The target is CdiI, a gammaproteobacterial immunity protein that protects its cell from a ribonuclease toxin.

Target sequence: MNELFGQPYNEADPCWVVMCYMDIMYSDGRFIRAIECIVNRWGYSTDGAYCNFPDENSPFDEEHFEGVEFSYGYPPKDEDTIVVSEAVCSKFIRLACEKYLQRHPGTIKGTVLFSLL

The binder is a nanobody, with this starting sequence: QVQLVESGGGMVQPGGSLRLSCAASGFDFSDFGMHWVRRAPGKGPEWVSTISSDGSTTSYADSVEGRFTISRDNAKNTLYLQMNSLKPEDTALYYCAKSQSPEGPSRMQYWGQGTQVTVSS

Modelled complex:
């Protein structure tokens, strides 16, 4: 199993973008690094899957939003972009980490991930 | 706390040089790309230059290429911008920023307060 949430996603649920993001990070071997960044309020992005945080002190207006932005695509389209609350983001992080630890119990990667939560 | 502090700005005549510094703390500096952005009076922000986390790749806006050099010292957690052949249109508040993501395309974050560069006769 190379996906934590697994396709197909329900595209009527706008949070499918968050699940897709987490699955890409997992399948690419980047899950732990991505979670480490996100819990520090740092984004983590690859070509085609993006997580961005706002910064109200930024000189760029597009960084002035509330929540956490997830998007998918080359380039992302509006329909493949969602901004979720930090509470919703935290919920998906916890759920993704629980799925990860079920598959990787007692590993150094699992132990590191647990210490971040 | 992530903190970026710019310094090295000042007044210079056209044709002069300045070296800007950006001191970084609160994150693993060597893991992230770094950027310089400037804001001229009455204008929106303009990206100036980007350097990769290990310093191996640099890029520049057309308006500064050949005159400005971005560099970093990962042992000192410091980013630099060497600005040569300065022109009046280089007058701006210069900010440094960290990439949000350690890899891939990403937005910037944790802007410093900026350092003023003024180029005038």
């Amino acid at each position: 199993m190379n996906e934590l949430f697994g396709q197909p996603y329900n595209e009527a649920d706008p949070c499918w973008v968050v699940m897709c993001y987490m699955d890409i990070m997992y399948s690419d071997g980047r899950f732990i690094r991505a979670i480490e960044c996100i819990v520090n309020r740092w984004g983590y992005s690859t070509d085609g899957a993006y997580c961005n945080f706002p910064d109200e002190n930024s000189p760029f207006d597009e960084e002035h939003f509330e929540g956490v932005e997830f998007s998918y695509g080359y380039p992302p389209k509006d329909e493949d972009t969602i901004v979720v609350s930090e509470a919703v983001c935290s919920k998906f992080i916890r759920l993704a980490c629980e799925k990860y630890l079920q598959r990787h119990p007692g590993t150094i990667k699992g132990t590191v991930l647990f210490s971040l939560l | 706390q992530v903190q970026l502090v710019e310094s090295g700005g000042g007044m210079v005549q056209p044709g002069g040089s300045l070296r800007l510094s950006c001191a970084a703390s609160g994150f693993d500096f060597s893991d992230f790309g770094m950027h310089w952005v400037r804001r001229a009076p009455g204008k929106g922000p303009e990206w100036v230059s980007t350097i990769s986390s290990d310093g191996s790749t640099t890029s520049y806006a057309d308006s500064v290429e050949g005159r400005f050099t971005i560099s970093r010292d990962n042992a000192k957690n410091t980013l630099y911008l060497q600005m040569n052949s300065l022109k009046p249109e280089d007058t701006a508040l210069y900010y440094c920023a960290k990439s949000q993501s350690p890899e891939g395309p990403s937005r910037m974050q944790y802007w410093g307060q900026g350092t003023q560069v003024t180029v005038s006769s």

Numbering runs sequentially along each chain and follows no antibody scheme. The target site includes helical residues R30, R33 and C37, a loop and strand from R41 to S45, and a stretch from Y50 to S71 rich in acidic and aromatic side chains. All structures and outcomes here are computed, and only experiments could confirm them.

Each trial makes one edit to the template, the best binder so far, and is compared with it.

## Trial 1: Q100→S

Problem: What happens when Q100→S shortens a polar side chain in the binder's CDR3?

Solution: The variant ranks lower and is set aside. Glutamine rests against target G43, N52 and F53 and hydrogen bonds to the F53 backbone. Serine yields no reliable pose, perhaps because it is too short to make these contacts.

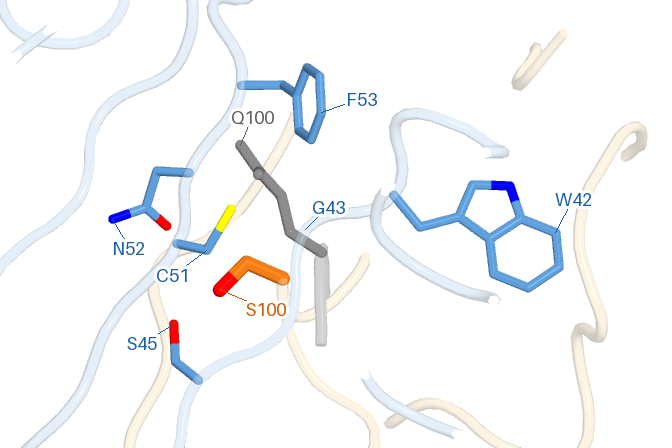
Q100→S near target G43, N52 and F53, with the old side chain gray, the new one orange and target residues blue. The close-ups each come from a single predicted structure, whose polar contacts are dashed; the text follows the consensus of the predictions, so the two can differ.

## Trial 2: F32→Y

Problem: F32→Y adds a hydroxyl to a CDR1 ring. Does it matter?

Solution: The modelled interface improves, and Y32 enters the template. Both rings lie against target W42. Elsewhere, binder Y110 gains a hydrogen bond to W42 and binder P105 meets target Y50, while binder P102 leaves target R33 and C37. This mixed exchange offers no single clear cause.

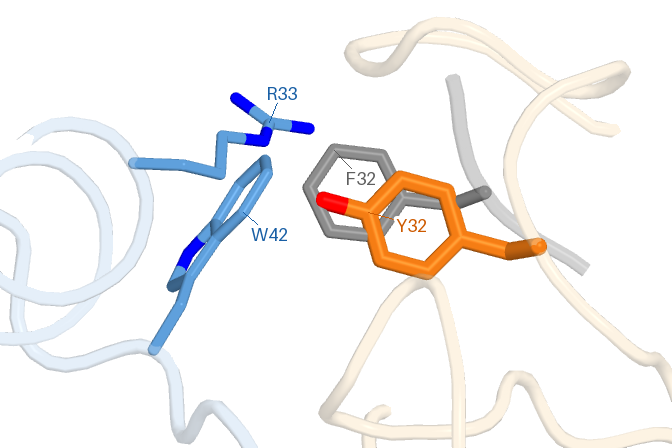
F32→Y beside target R33 and W42.

## Trial 3: S101→V

Problem: How does CDR3 respond to the branched, nonpolar side chain of S101→V?

Solution: The design ranks far lower, so serine stays. It fits against target Y44 and S45 and hydrogen bonds to the S45 backbone. With valine, the binder cannot be placed with confidence. The lost hydroxyl or the added bulk so near the target strand may be responsible.

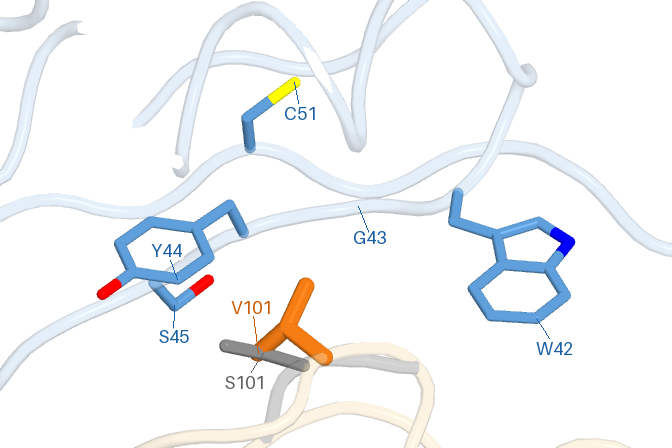
S101→V laid onto the earlier pose, near target Y44 and S45.

## Trial 4: M108→R

Problem: M108→R brings a positive charge into CDR3. What follows?

Solution: The variant ranks far higher and becomes the template. Methionine only grazes target E63, whereas arginine lies along target N52 and E63 and forms a salt bridge with E69. A long cationic side chain appears to suit this acidic patch. In CDR1, binder G26 and D28 also gain contacts with target W42.

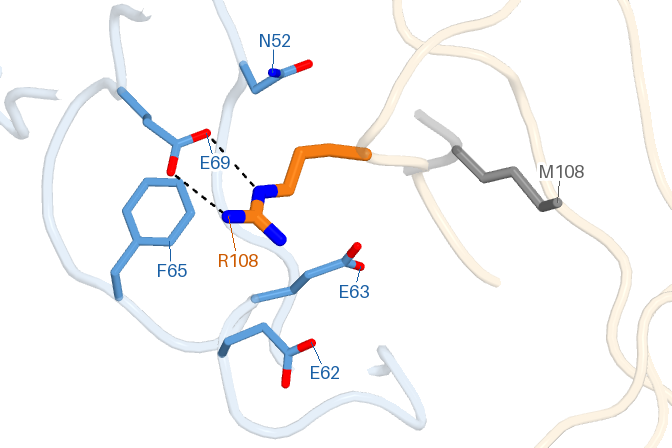
M108→R near target N52, E63 and E69, with the old binder laid onto the new pose.

## Trial 5: D31→F

Problem: What comes of trading an acid for an aromatic ring in CDR1 with D31→F?

Solution: The modelled interface improves, and F31 is carried forward. Aspartate forms a salt bridge with target R33, while phenylalanine spreads over R33, C37 and Y44. Covering this surface probably outweighs the charge pair. Binder D28 also ceases to sit near the like charge of target E36, which may help.

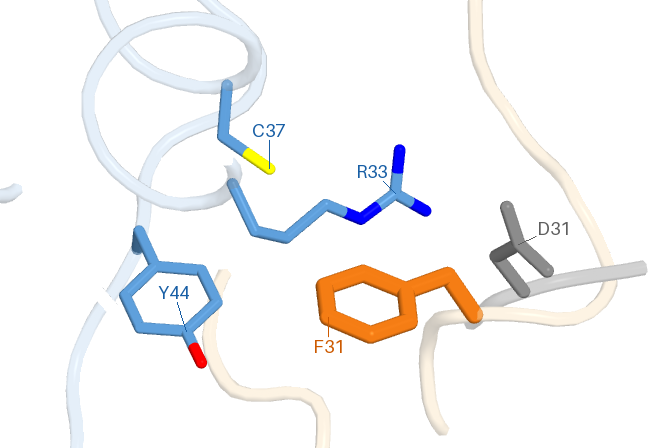
D31→F with target R33, C37 and Y44.

## Trial 6: Y32→G

Problem: Y32→G removes a CDR1 side chain. How does the design fare?

Solution: It ranks far lower, and the template keeps Y32. In this template, tyrosine leans on target W42 and hydrogen bonds to the G43 backbone. Glycine makes no lasting contact, and binder D28, F31 and K98 lose interactions too, suggesting that the ring supports its neighbours.

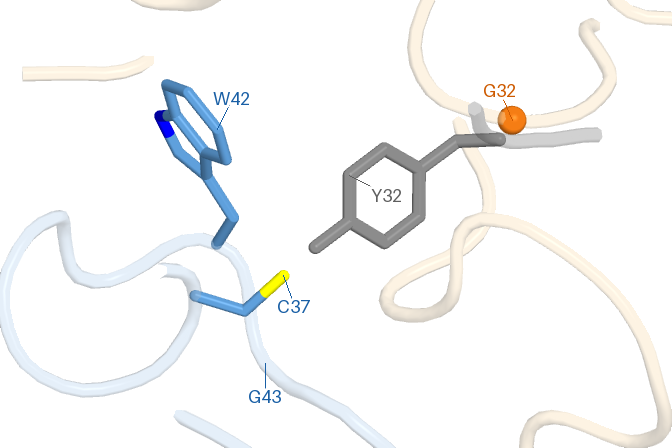
Y32→G with target C37, W42 and G43.

## Trial 7: Q109→A

Problem: What is the effect of trimming a CDR3 glutamine through Q109→A?

Solution: The ranking is about the same, and the template stands. Glutamine merely brushes target D55 and E63. Alanine hydrogen bonds to E63 through its backbone, so the glutamine side chain seems to contribute little.

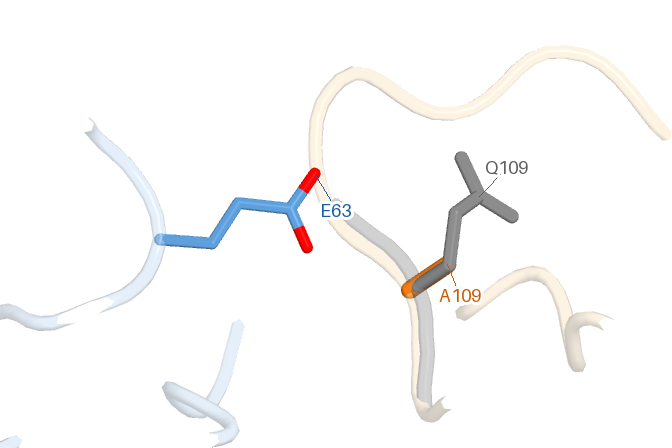
Q109→A beside target E63.

## Trial 8: R108→K

Problem: R108→K exchanges one positive CDR3 residue for another. Where does it rank?

Solution: Far lower, so arginine remains. Its contacts with target N52 and E63 and its salt bridge to E69 vanish, and lysine finds no stable partner. Charge alone appears insufficient. Arginine's flat guanidinium group probably offers reach and hydrogen bonding geometry that lysine's amine lacks.

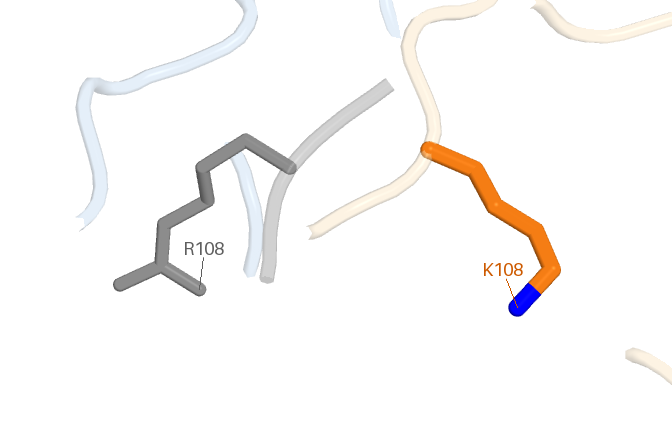
R108→K, with the old binder laid onto the new pose.

## Trial 9: Q100→W

Problem: What does a large aromatic side chain do in CDR3, as in Q100→W?

Solution: The modelled interface deteriorates sharply, and the edit is dropped. Glutamine pairs its backbone with that of target S45, touches N52 and F53, and hydrogen bonds to the F53 backbone. Tryptophan gives no dependable pose, possibly because its rigid rings cannot fit the same space.

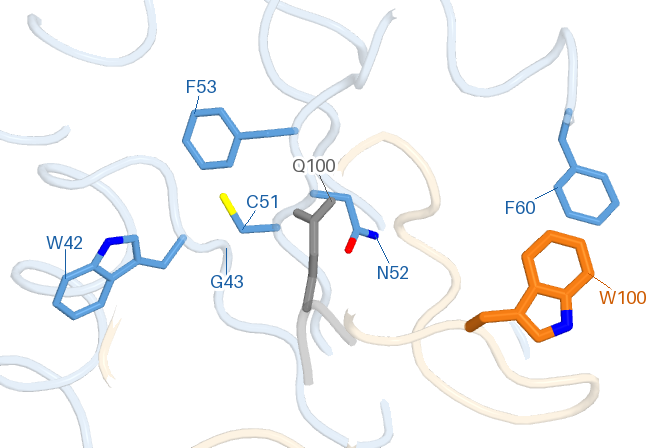
Q100→W laid onto the earlier pose, near target W42, N52 and F53.

## Trial 10: K98→I

Problem: K98→I makes the base of CDR3 more hydrophobic. What is the result?

Solution: The variant ranks far lower, leaving K98 in place. Lysine hydrogen bonds to the backbone of target W42. Isoleucine touches W42 but cannot supply that bond, and binder G26 and D28 lose their W42 contacts. The amine may help align this target loop with CDR1.

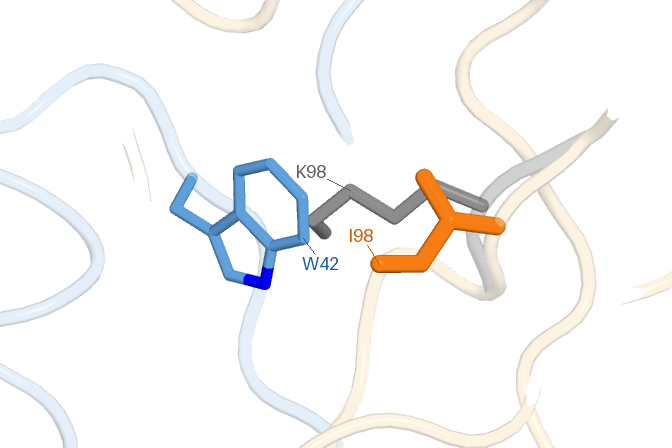
K98→I beside target W42.

## Trial 11: F27→Y

Problem: Does adding a hydroxyl to another CDR1 ring, through F27→Y, change the ranking?

Solution: It hardly moves, and F27 is retained. Either ring rests on target W42, and the hydroxyl finds no bonding partner on the target. The shared ring seems to do the work.

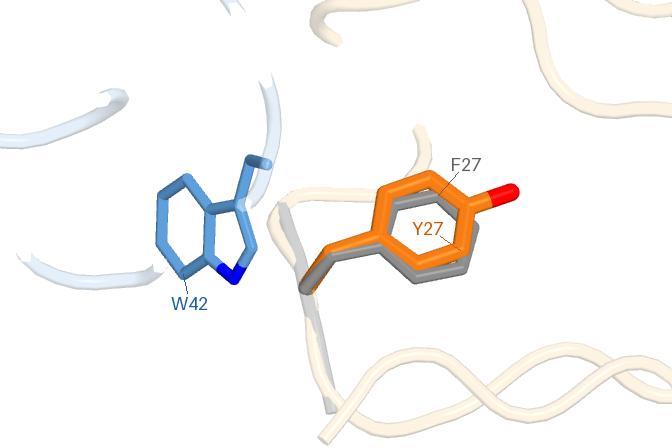
F27→Y beside target W42.

## Trial 12: Y32→Q

Problem: Y32→Q puts a flexible amide in CDR1. How does it compare?

Solution: The modelled interface deteriorates greatly, so tyrosine stays. No trustworthy pose emerges. Glutamine can form hydrogen bonds, but it probably cannot reproduce a ring that covers target W42 while holding a hydroxyl toward the G43 backbone.

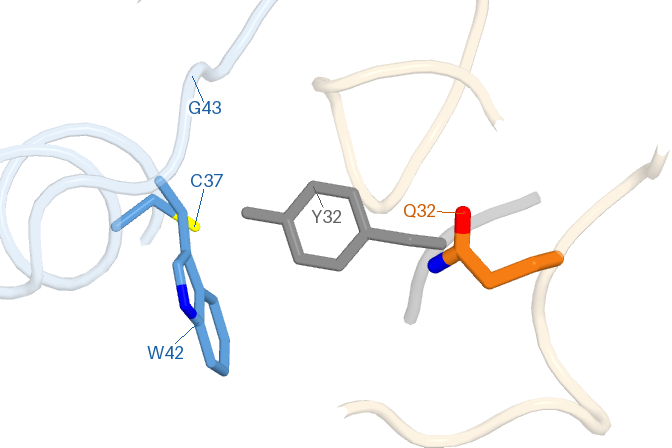
Q32 in the Y32→Q edit, with target C37, W42 and G43.

## Trial 13: Q100→I

Problem: What about a medium-sized hydrophobic residue in CDR3, with Q100→I?

Solution: This design ranks far lower and is discarded. Its placement on the target is uncertain. Like serine and tryptophan, isoleucine lacks the amide that reaches the backbone of target F53, which suggests that both length and polar chemistry matter here.

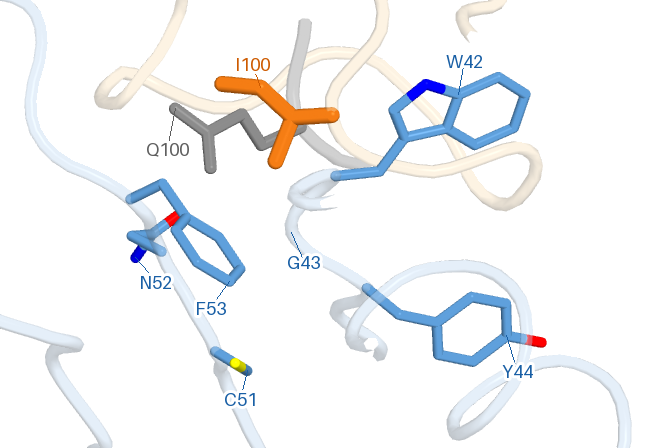
Q100→I with target G43, N52 and F53.

## Trial 14: Q109→Y

Problem: Q109→Y enlarges a CDR3 side chain. What changes?

Solution: The design ranks about level with the template, which is kept. Where glutamine skims target D55 and E63, tyrosine makes a backbone hydrogen bond to E63, just as alanine does. Side chain size appears to matter little at this position.

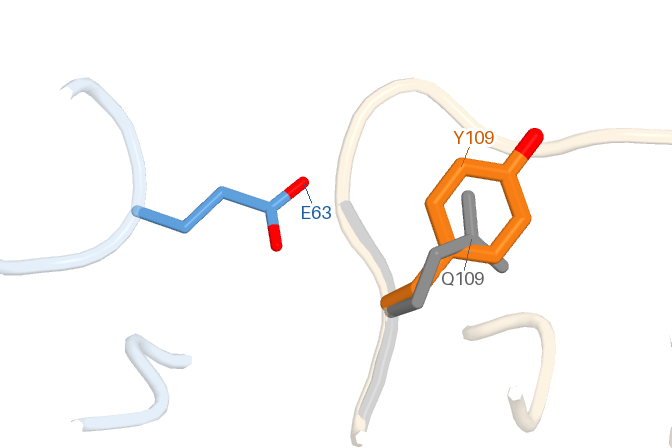
Q109→Y beside target E63.

## Trial 15: E103→I

Problem: What happens when E103→I replaces a CDR3 acid with a hydrocarbon?

Solution: The variant ranks far lower, and E103 stays. Glutamate has only glancing contact with target R30 and S45 in the template, yet isoleucine leaves no convincing pose. These contacts do not explain so large an effect.

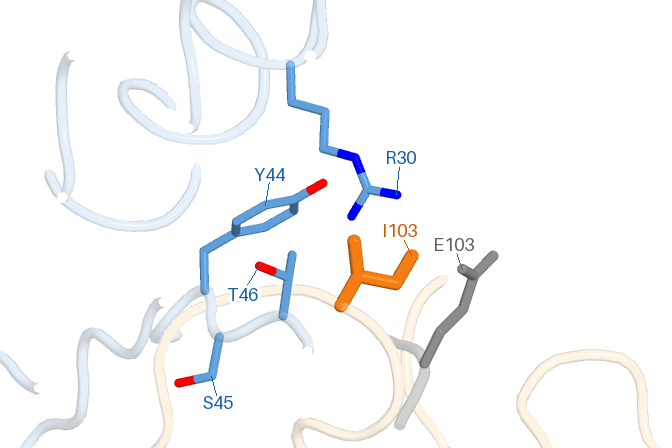
E103→I laid onto the earlier pose, near target R30, Y44 and S45.

## Trial 16: E103→N

Problem: E103→N makes the same position neutral but polar. How does that fare?

Solution: The modelled interface deteriorates markedly, and the template is unchanged. Asparagine holds no consistent contact, binder S101 loses its bond to target S45, and binder P102 leaves target Y44. Glutamate may support the loop's shape or attract target R30, its salt bridge partner in the starting design.

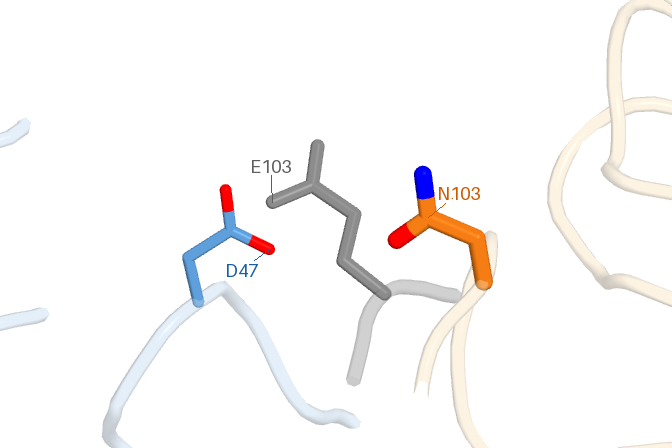
E103→N near target D47, with the old binder laid onto the new pose.

## Trial 17: R108→L

Problem: How does the nonpolar CDR3 edit R108→L affect the design?

Solution: It ranks far lower, so R108 is kept. Leucine scarcely reaches target E63 and cannot form the salt bridge to E69. The pose shifts, and binder G26 and D28 lose hold of target W42. As with methionine, a nonpolar side chain seems poorly matched to the acidic patch.

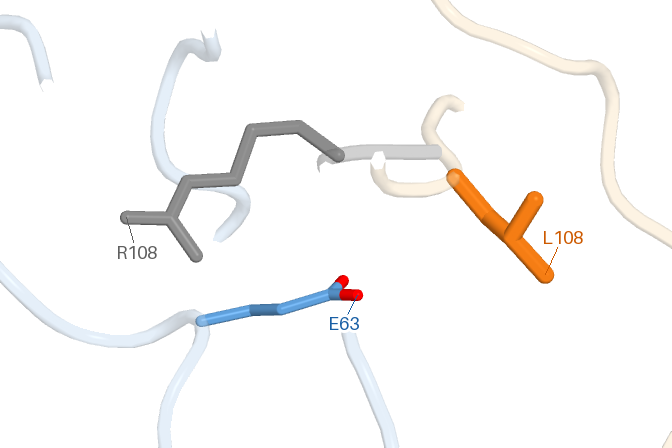
R108→L near target E63, with the old binder laid onto the new pose.

## Trial 18: Y110→Q

Problem: Y110→Q swaps a ring for an amide at the end of CDR3. What is the outcome?

Solution: The ranking is essentially unchanged, and the template retains Y110. Glutamine preserves the hydrogen bond to the backbone of target R41 but gives up tyrosine's packing against W42, F53 and D55. That packing appears dispensable, broad as it looks.

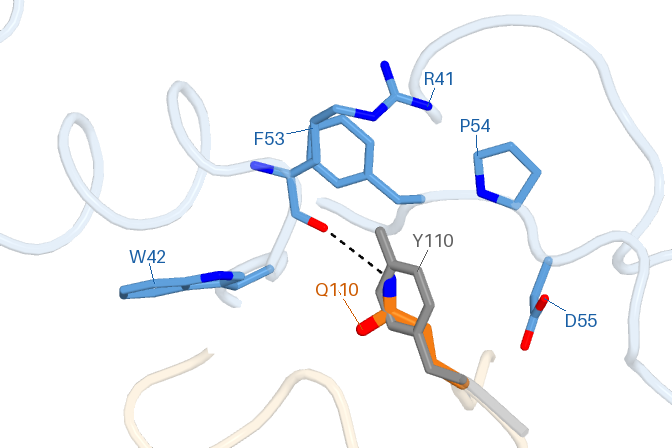
Y110→Q with target R41, W42, F53 and D55.

## What the target asks of a binder

The best design carries F32→Y, M108→R and D31→F, and ranks far higher than the start.

Final sequence: QVQLVESGGGMVQPGGSLRLSCAASGFDFSFYGMHWVRRAPGKGPEWVSTISSDGSTTSYADSVEGRFTISRDNAKNTLYLQMNSLKPEDTALYYCAKSQSPEGPSRRQYWGQGTQVTVSS

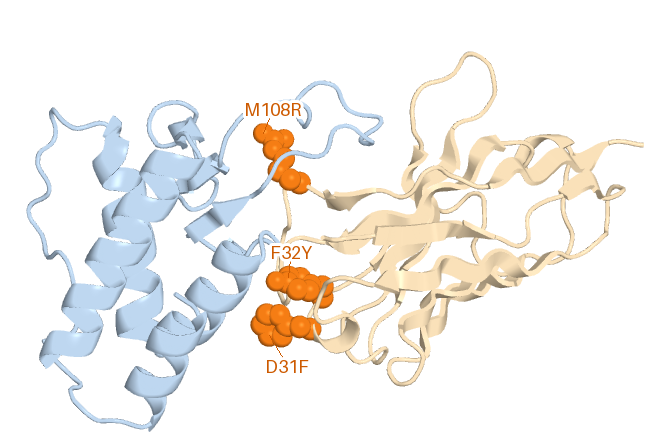
The final complex, with the target pale blue, the binder pale orange and the side chains from D31→F, F32→Y and M108→R as orange spheres.

In CDR1, the predictions favor aromatic side chains: phenylalanine at binder position 31 over target R33, C37 and Y44, and tyrosine at 32 against target W42 and the G43 backbone. Either phenylalanine or tyrosine serves at binder position 27.

In CDR3, they favor polar side chains that reach the target's backbone, with binder K98, Q100 and S101 bonding to target W42, F53 and S45, respectively. They also favor arginine at binder position 108, facing target E63 and E69, and glutamate at 103, although its role is unclear. Binder position 109 accepts small and large residues, and 110 accepts tyrosine or glutamine. The binder's framework residues R39, P45 and W111 cover the target loop around P59 and F60 in the model, but no trial tests them.

The predictions argue against removing the ring at binder position 32, putting hydrophobic residues at 98, 100, 101, 103 or 108, and assuming that one polar residue can stand in for another, as with serine at 100, asparagine at 103 or lysine at 108.